The target is a lysozyme inhibitor LprI family protein from Rhizobium.

Target sequence: MDKSDGSNAAWGGCGQQWLKREDDKLNATWKKVFEQATGQTKTDLLAEQRLWNTYKEGSCQLYANGDWGAERAVLDYVSCRAGVIDKRITDLESYGELFKGN

Starting nanobody, numbered sequentially along the chain: QVQLQESGGGLVQAGGSLRLSCVASGRTSGIRHMVWFRQAPGKERKFVAAISPHSTFLAESVKGRFTISRDNAKNTVHLQMNSLKPEDTAVYYCHSTDDDSGESYWGKGTQVTVSS

A model of the two together, with the target as the first chain:
């Protein structure tokens, strides 16, 4: 039986690995899109990304705060955070397409 | 406002195959990833596989035997289960959270039974 804390038992350690994979994709996407941006757009995009990182840090904590029971605190938190990262990757990709359309 | 519905479960002999589906309906615009969990009697739910627009991930215990795929046109995710073993016997649940709101959704589950 896995003896990790209850937050990891249902994911078997895979939740953090999946979140890392999503983070790595986000960072790669960010680098590409930021390199394409110029002028005031580049300044505004950087500011937006800094605000988004602050939001990500606070995101999904409601599932882990003790109000939702042990199962949801583990399962729903990881899924929620993956969704936050996925949405940002998609939004950054859309900016990249805009920049390519010159 | 979103419903997730699993299908494709059933009874199969060891070594056989099943294909599970999870269909999302309702306000699905924020439903972009899907996770499969399974729960054997008296056990906790355990992660099986996940798919998003940007990645897939499989639990080590099913790598090489299961694959996960998606049909965006039908809002459907599939779990192809090959080389099934008795230890794969469980209720399989699909799960997602809305990317925009964070709201969590779970299907009611589909039973998979693998006999020796």
């Amino acid at each position: 039986m896995d003896k990790s804390d209850g937050s990891n038992a249902a994911w078997g350690g895979c939740g953090q690995q999946w979140l890392k994979r999503e983070d790595d994709k986000l960072n790669a996407t960010w680098k590409k899109v930021f390199e394409q941006a110029t002028g005031q757009t580049k300044t505004d995009l950087l500011a937006e990304q800094r605000l988004w990182n602050t939001y990500k840090e606070g995101s999904c904590q409601l599932y882990a705060n003790g109000d939702w029971g042990a199962e949801r605190a583990v399962l729903d938190y990881v899924s929620c955070r993956a969704g936050v990262i996925d949405k940002r990757i998609t939004d950054l990709e859309s900016y990249g397409e805009l920049f390519k359309g010159n | 406002q979103v419903q997730l519905q699993e299908s494709g479960g059933g009874l199969v002999q060891a070594g056989g195959s099943l294909r599970l589906s999870c269909v999302a309906s309702g306000r699905t615009s924020g439903i972009r990833h899907m996770v499969w969990f399974r729960q054997a009697p008296g056990k906790e739910r355990k992660f099986v596989a996940a798919i998003s627009p940007h990645s897939t991930f499989l639990a080590e215990s099913v790598k090489g035997r299961f694959t996960i795929s998606r049909d965006n046109a039908k809002n459907t995710v599939h779990l192809q289960m090959n080389s099934l073993k008795p230890e794969d016997t469980a209720v399989y649940y699909c799960h997602s959270t809305d990317d925009d709101s964070g709201e969590s959704y779970w299907g009611k589950g589909t039973q998979v039974t693998v006999s020796s």

All structures and binding outcomes here are computed predictions, not measurements.

## Design 1

Problem: Estimate whether S96H in the binder's CDR3 improves, impairs or maintains binding.

Solution: It likely impairs binding. Either side chain only grazes target S79, but binder neighbours H95 and T97 lose their hydrogen bonds to that serine, suggesting a disturbed loop. The starting nanobody remains the incumbent.

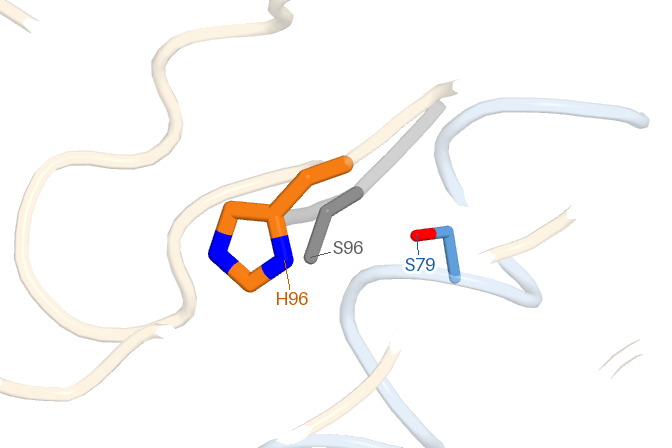
S96H beside target S79, with the old side chain gray, the new one orange and target residues blue. Here and below, any dashes link polar atoms that lie close in one sampled model; only those that persist from model to model count as bonds in the text.

## Design 2

Problem: Suppose R32K+S96N is introduced. What happens to binding?

Solution: It is predicted to weaken greatly. Binder R32 (CDR1) and S96 originally just brush target K87 and S79, respectively. The variant cannot be placed reliably on the target, so contacts offer no explanation.

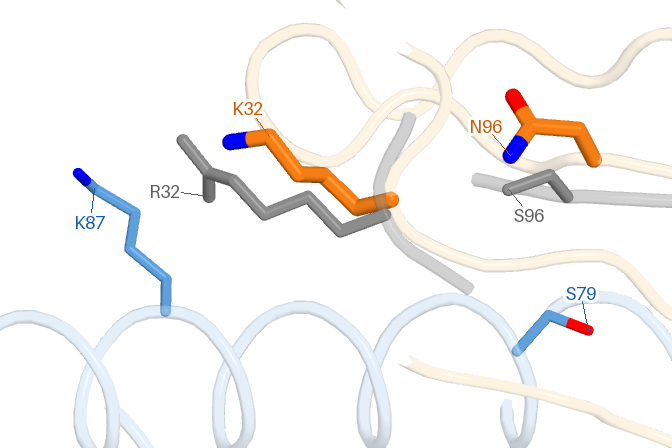
R32K+S96N with target S79 and K87.

## Design 3

Problem: Could H33N+T97F weaken the interaction?

Solution: Unlikely; it is predicted to strengthen it. In CDR1, N33 still lies against target W18 and bonds to the S79 backbone, though another bond to S79 goes. In CDR3, F97 trades a hydrogen bond for broader packing, adding target Y63 and D76 to S79 and C80. The ring plausibly fills this surface better, but neither substitution is tested alone. Both enter the incumbent.

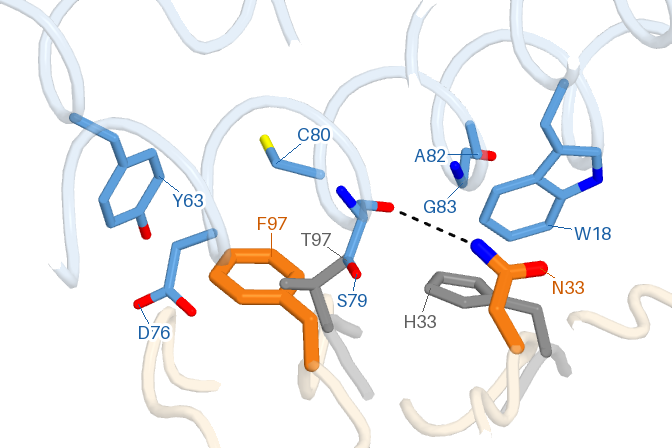
H33N+T97F with target W18, Y63, D76, S79 and C80.

## Design 4

Problem: What does S52N+H54N in CDR2 do to affinity?

Solution: It sharply reduces predicted affinity. Binder position 52 keeps its hydrogen bond to target E22 but loses the one to D86. Binder N54 forms new bonds, yet gives up histidine's contacts with target E93. Polarity alone seems insufficient here without the matching shape.

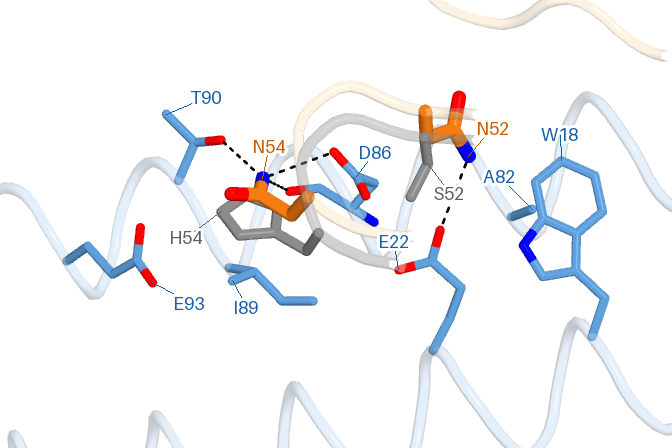
S52N+H54N with target E22, D86, T90 and E93.

## Design 5

Problem: Indicate whether I51L+G102V raises, lowers or preserves binding.

Solution: It greatly lowers predicted binding. In the incumbent, I51 (CDR2) hardly meets target W18, while the backbone of G102 (CDR3) bonds to target Y63 and R72. Branched valine might distort that backbone, but no dependable complex emerges to show it.

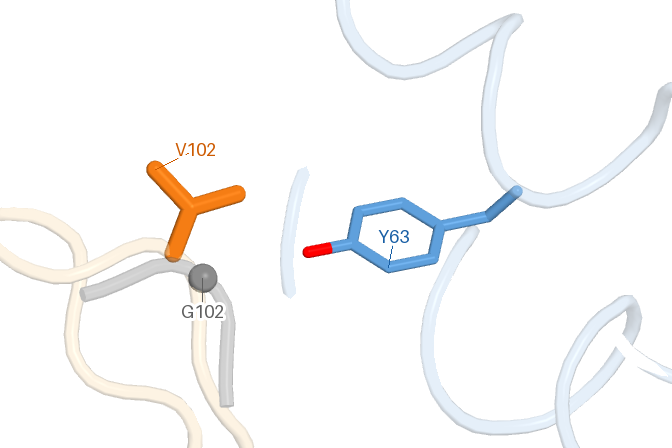
G102V beside target Y63.

## Design 6

Problem: Estimate whether R32Y improves, impairs or maintains binding.

Solution: It likely impairs binding. Tyrosine retains packing against target K87 but loses the incumbent arginine's salt bridge to target D86 and hydrogen bond to T90. A neutral ring probably cannot replace a positive charge beside that aspartate.

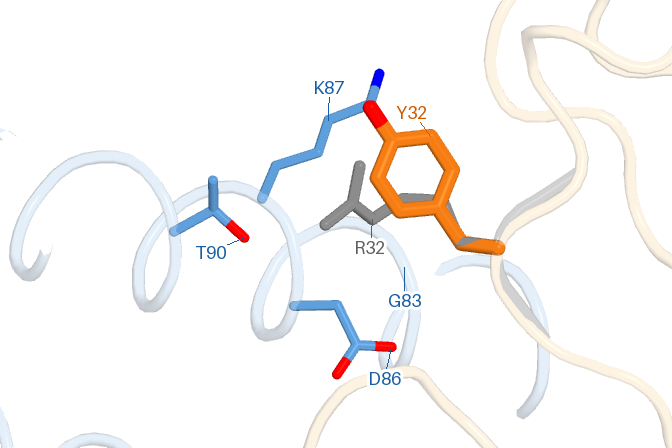
R32Y with target D86, K87 and T90.

## Design 7

Problem: Suppose CDR3 receives G102L+S104T. How does binding respond?

Solution: It is expected to weaken severely. The backbone of binder L102 holds target Y63 but releases R72. Binder T104 merely rests against target D76, where serine made a hydrogen bond. Added bulk may push these polar groups out of alignment.

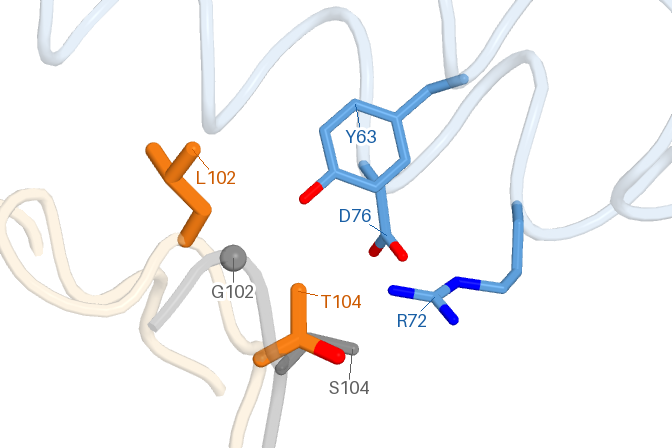
G102L+S104T with target Y63, R72 and D76.

## Design 8

Problem: Could P53R+F57Y in CDR2 weaken the interaction?

Solution: Unlikely; predicted binding stays similar. Binder Y57 covers target C14, Q17, W18 and R21 just as phenylalanine does, its hydroxyl finding no partner. Binder R53 exchanges packing against target D86 for a backbone hydrogen bond. The incumbent stays.

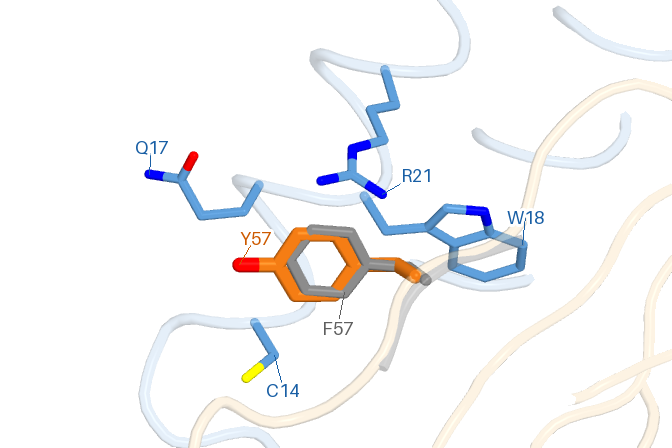
F57Y with target C14, Q17, W18 and R21.

## Design 9

Problem: What does S52G+E103I do to affinity?

Solution: It greatly reduces modelled affinity. Glycine removes the hydroxyl that bridges target E22 and D86. In CDR3, E103 only skims target R72, and isoleucine makes no lasting contact. The lost bridge is a plausible cause, though the substitutions are not separated.

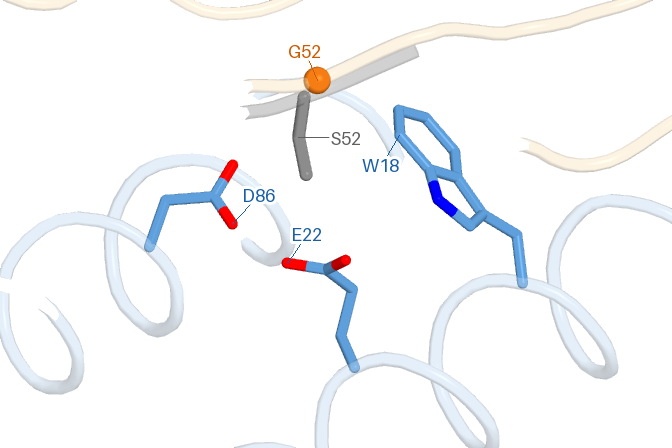
S52G with target W18, E22 and D86.

## Design 10

Problem: Indicate whether V35L+S104A raises, lowers or preserves binding.

Solution: It lowers predicted binding. In CDR1, V35 contacts both target W11 and W18, whereas the longer leucine keeps only W18. Binder A104 has no hydroxyl to bond with target D76. Either loss could matter.

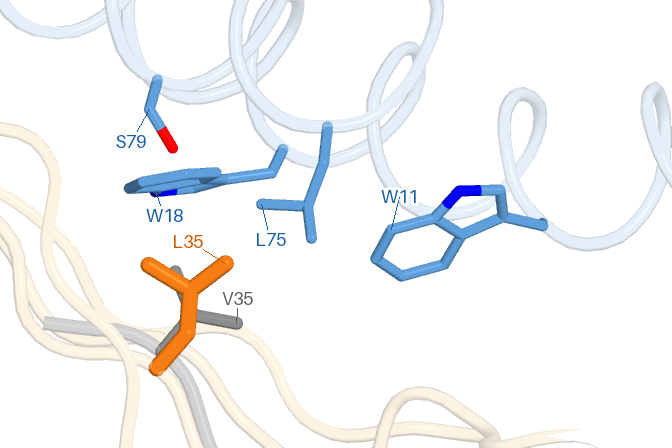
V35L with target W11, W18, L75 and S79.

## Design 11

Problem: Estimate whether A50G+E103L improves, impairs or maintains binding.

Solution: It is predicted to impair binding severely. Glycine removes a CDR2 methyl group that sits against target W18, and binder L103 finds no stable partner. Binder H54 also loses contacts with target D86, T90 and E93, so the effect may spread along CDR2.

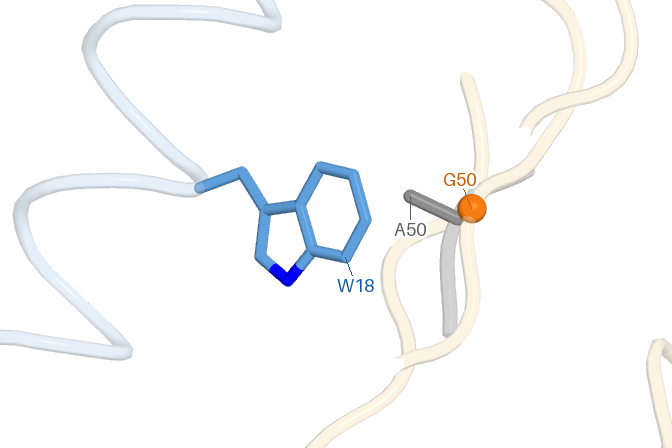
A50G beside target W18.

## Design 12

Problem: Suppose H54F+F97W is introduced. What happens to binding?

Solution: Computed binding weakens greatly. Binder F54 keeps most of histidine's packing but loses the hydrogen bonds to target D86 and E93, and binder W97 no longer lies against target D76. A nonpolar ring probably suits the acidic patch poorly, and tryptophan may be oversized.

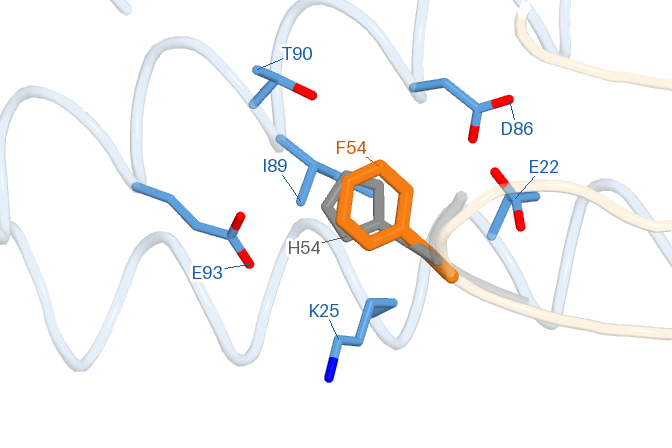
H54F with target K25, D86, I89, T90 and E93.

## Design 13

Problem: Could S55T in CDR2 weaken the interaction?

Solution: Unlikely; it is expected to strengthen it. Threonine preserves serine's hydrogen bonds to target W18 and E22 and its packing against R21, while adding packing against E22. The extra methyl appears to fill space without displacing the hydroxyl. S55T joins the incumbent.

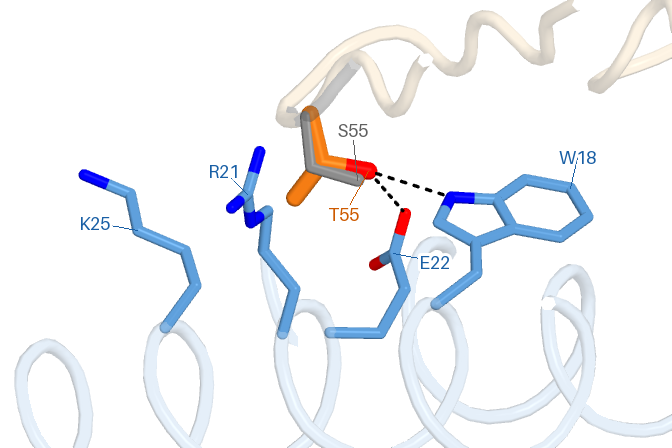
S55T with target W18, R21, E22 and K25.

## Design 14

Problem: What does P53R alone do to affinity?

Solution: It leaves predicted affinity about the same. Proline rests against target D86, whereas arginine only brushes D86 and T90 and forms no salt bridge. Binder R32 loses its own bridge to target D86, so the contacts do not explain the even result. The incumbent stays.

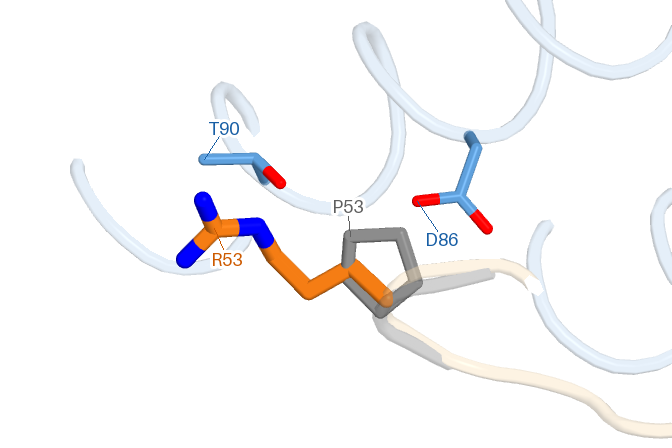
P53R with target D86 and T90.

## Design 15

Problem: Indicate whether G102L alone raises, lowers or preserves binding.

Solution: It lowers predicted binding. The backbone bond to target Y63 survives, so contacts give no reason. The loop may need glycine's small size or freedom of backbone angles.

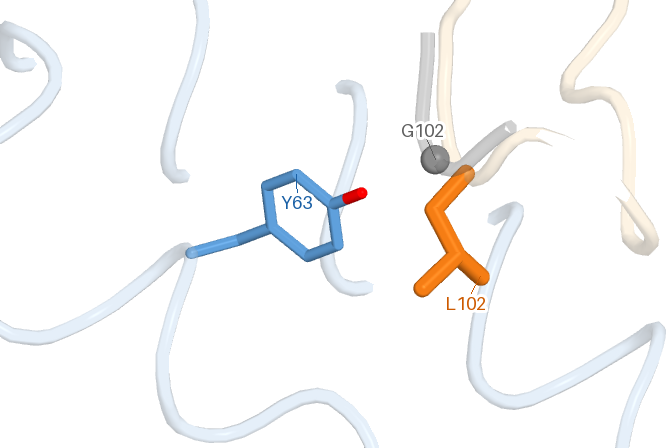
G102L beside target Y63.

## Design 16

Problem: Estimate whether S52G+G102A improves, impairs or maintains binding.

Solution: It is expected to impair binding greatly. Binder A102 adds a backbone bond to target R72, but binder G52 cannot bridge target E22 and D86, and binder R32 loses its salt bridge. The loss of serine is again suspect, though still not isolated.

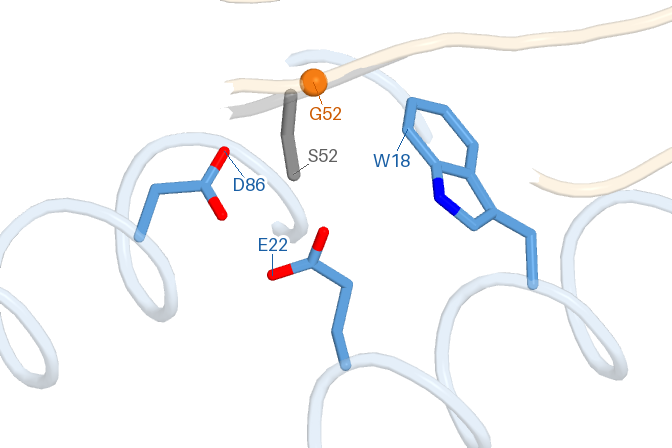
S52G with target W18, E22 and D86.

## Design 17

Problem: Suppose R32Y+F97T is introduced. How does binding respond?

Solution: It is predicted to weaken sharply. Binder Y32 keeps only target K87, forfeiting the salt bridge to D86. Binder T97 scarcely reaches target Y63, D76 and S79, which phenylalanine covers. The drop exceeds that for R32Y on an earlier incumbent, suggesting that the ring at 97 contributes.

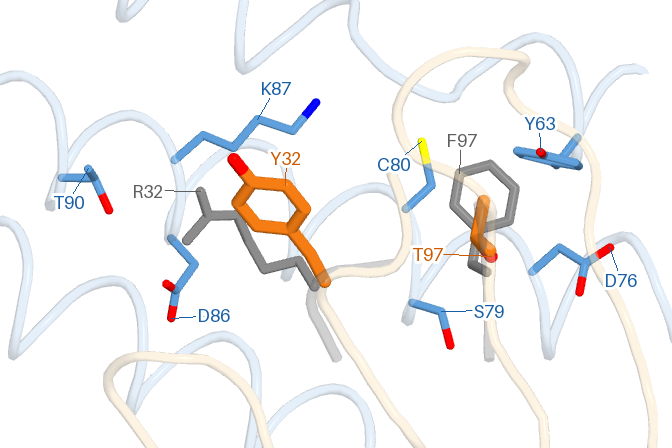
R32Y+F97T with target Y63, D76, S79, D86 and K87.

## Design 18

Problem: Could P53F+D99L weaken the interaction?

Solution: Unlikely; it is predicted to strengthen it. Binder F53 keeps packing against target D86 and adds a backbone hydrogen bond to it. In CDR3, D99 hardly reaches target G83, whereas leucine settles against both G83 and V84. That nonpolar patch plausibly prefers leucine to a carboxylate, although neither substitution is isolated. Both enter the incumbent.

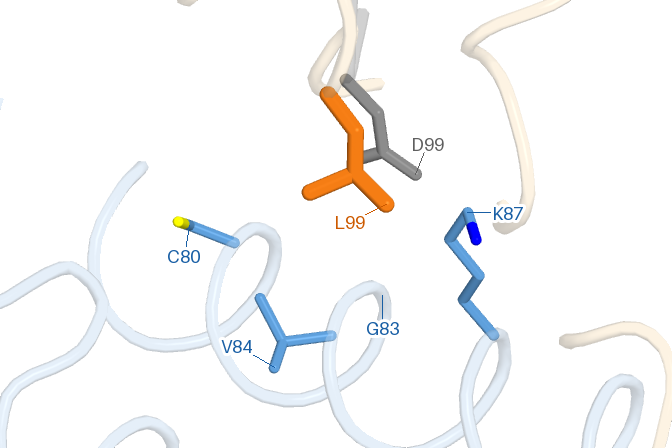
D99L with target C80, G83, V84 and K87.

## What the target wants

The best design carries H33N+P53F+S55T+T97F+D99L. It is predicted to bind far better than the starting nanobody, with a confidently modelled interface.

Final sequence: QVQLQESGGGLVQAGGSLRLSCVASGRTSGIRNMVWFRQAPGKERKFVAAISFHTTFLAESVKGRFTISRDNAKNTVHLQMNSLKPEDTAVYYCHSFDLDSGESYWGKGTQVTVSS

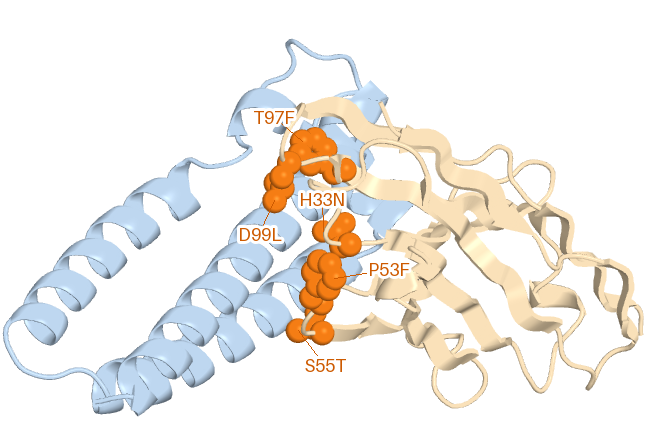
The final complex, with the target pale blue, the binder pale orange and the changed side chains as orange spheres.

The predictions favor hydrophobic cover on the target's helices. Binder V35, A50 and an aromatic residue at 57 surround target W18. Phenylalanine at 97 spans target Y63, D76, S79 and C80, and leucine at 99 covers target G83 and V84. Binder framework residues F37, F47 and W106 add packing, and binder R45 pairs with target E71, though none of these four is varied.

Around target E22, D86 and E93, the predictions favor well-placed polar groups on the binder: arginine at 32, serine at 52, histidine at 54 and threonine at 55. They also favor keeping asparagine at 33, glycine at 102 and serine at 104 for their hydrogen bonds, while position 53 tolerates quite different side chains.

They disfavor stripping those polar groups or enlarging G102. Binder S96, I51 and E103 are also best left alone despite their sparse contacts, although the evidence for the last two comes only from paired substitutions.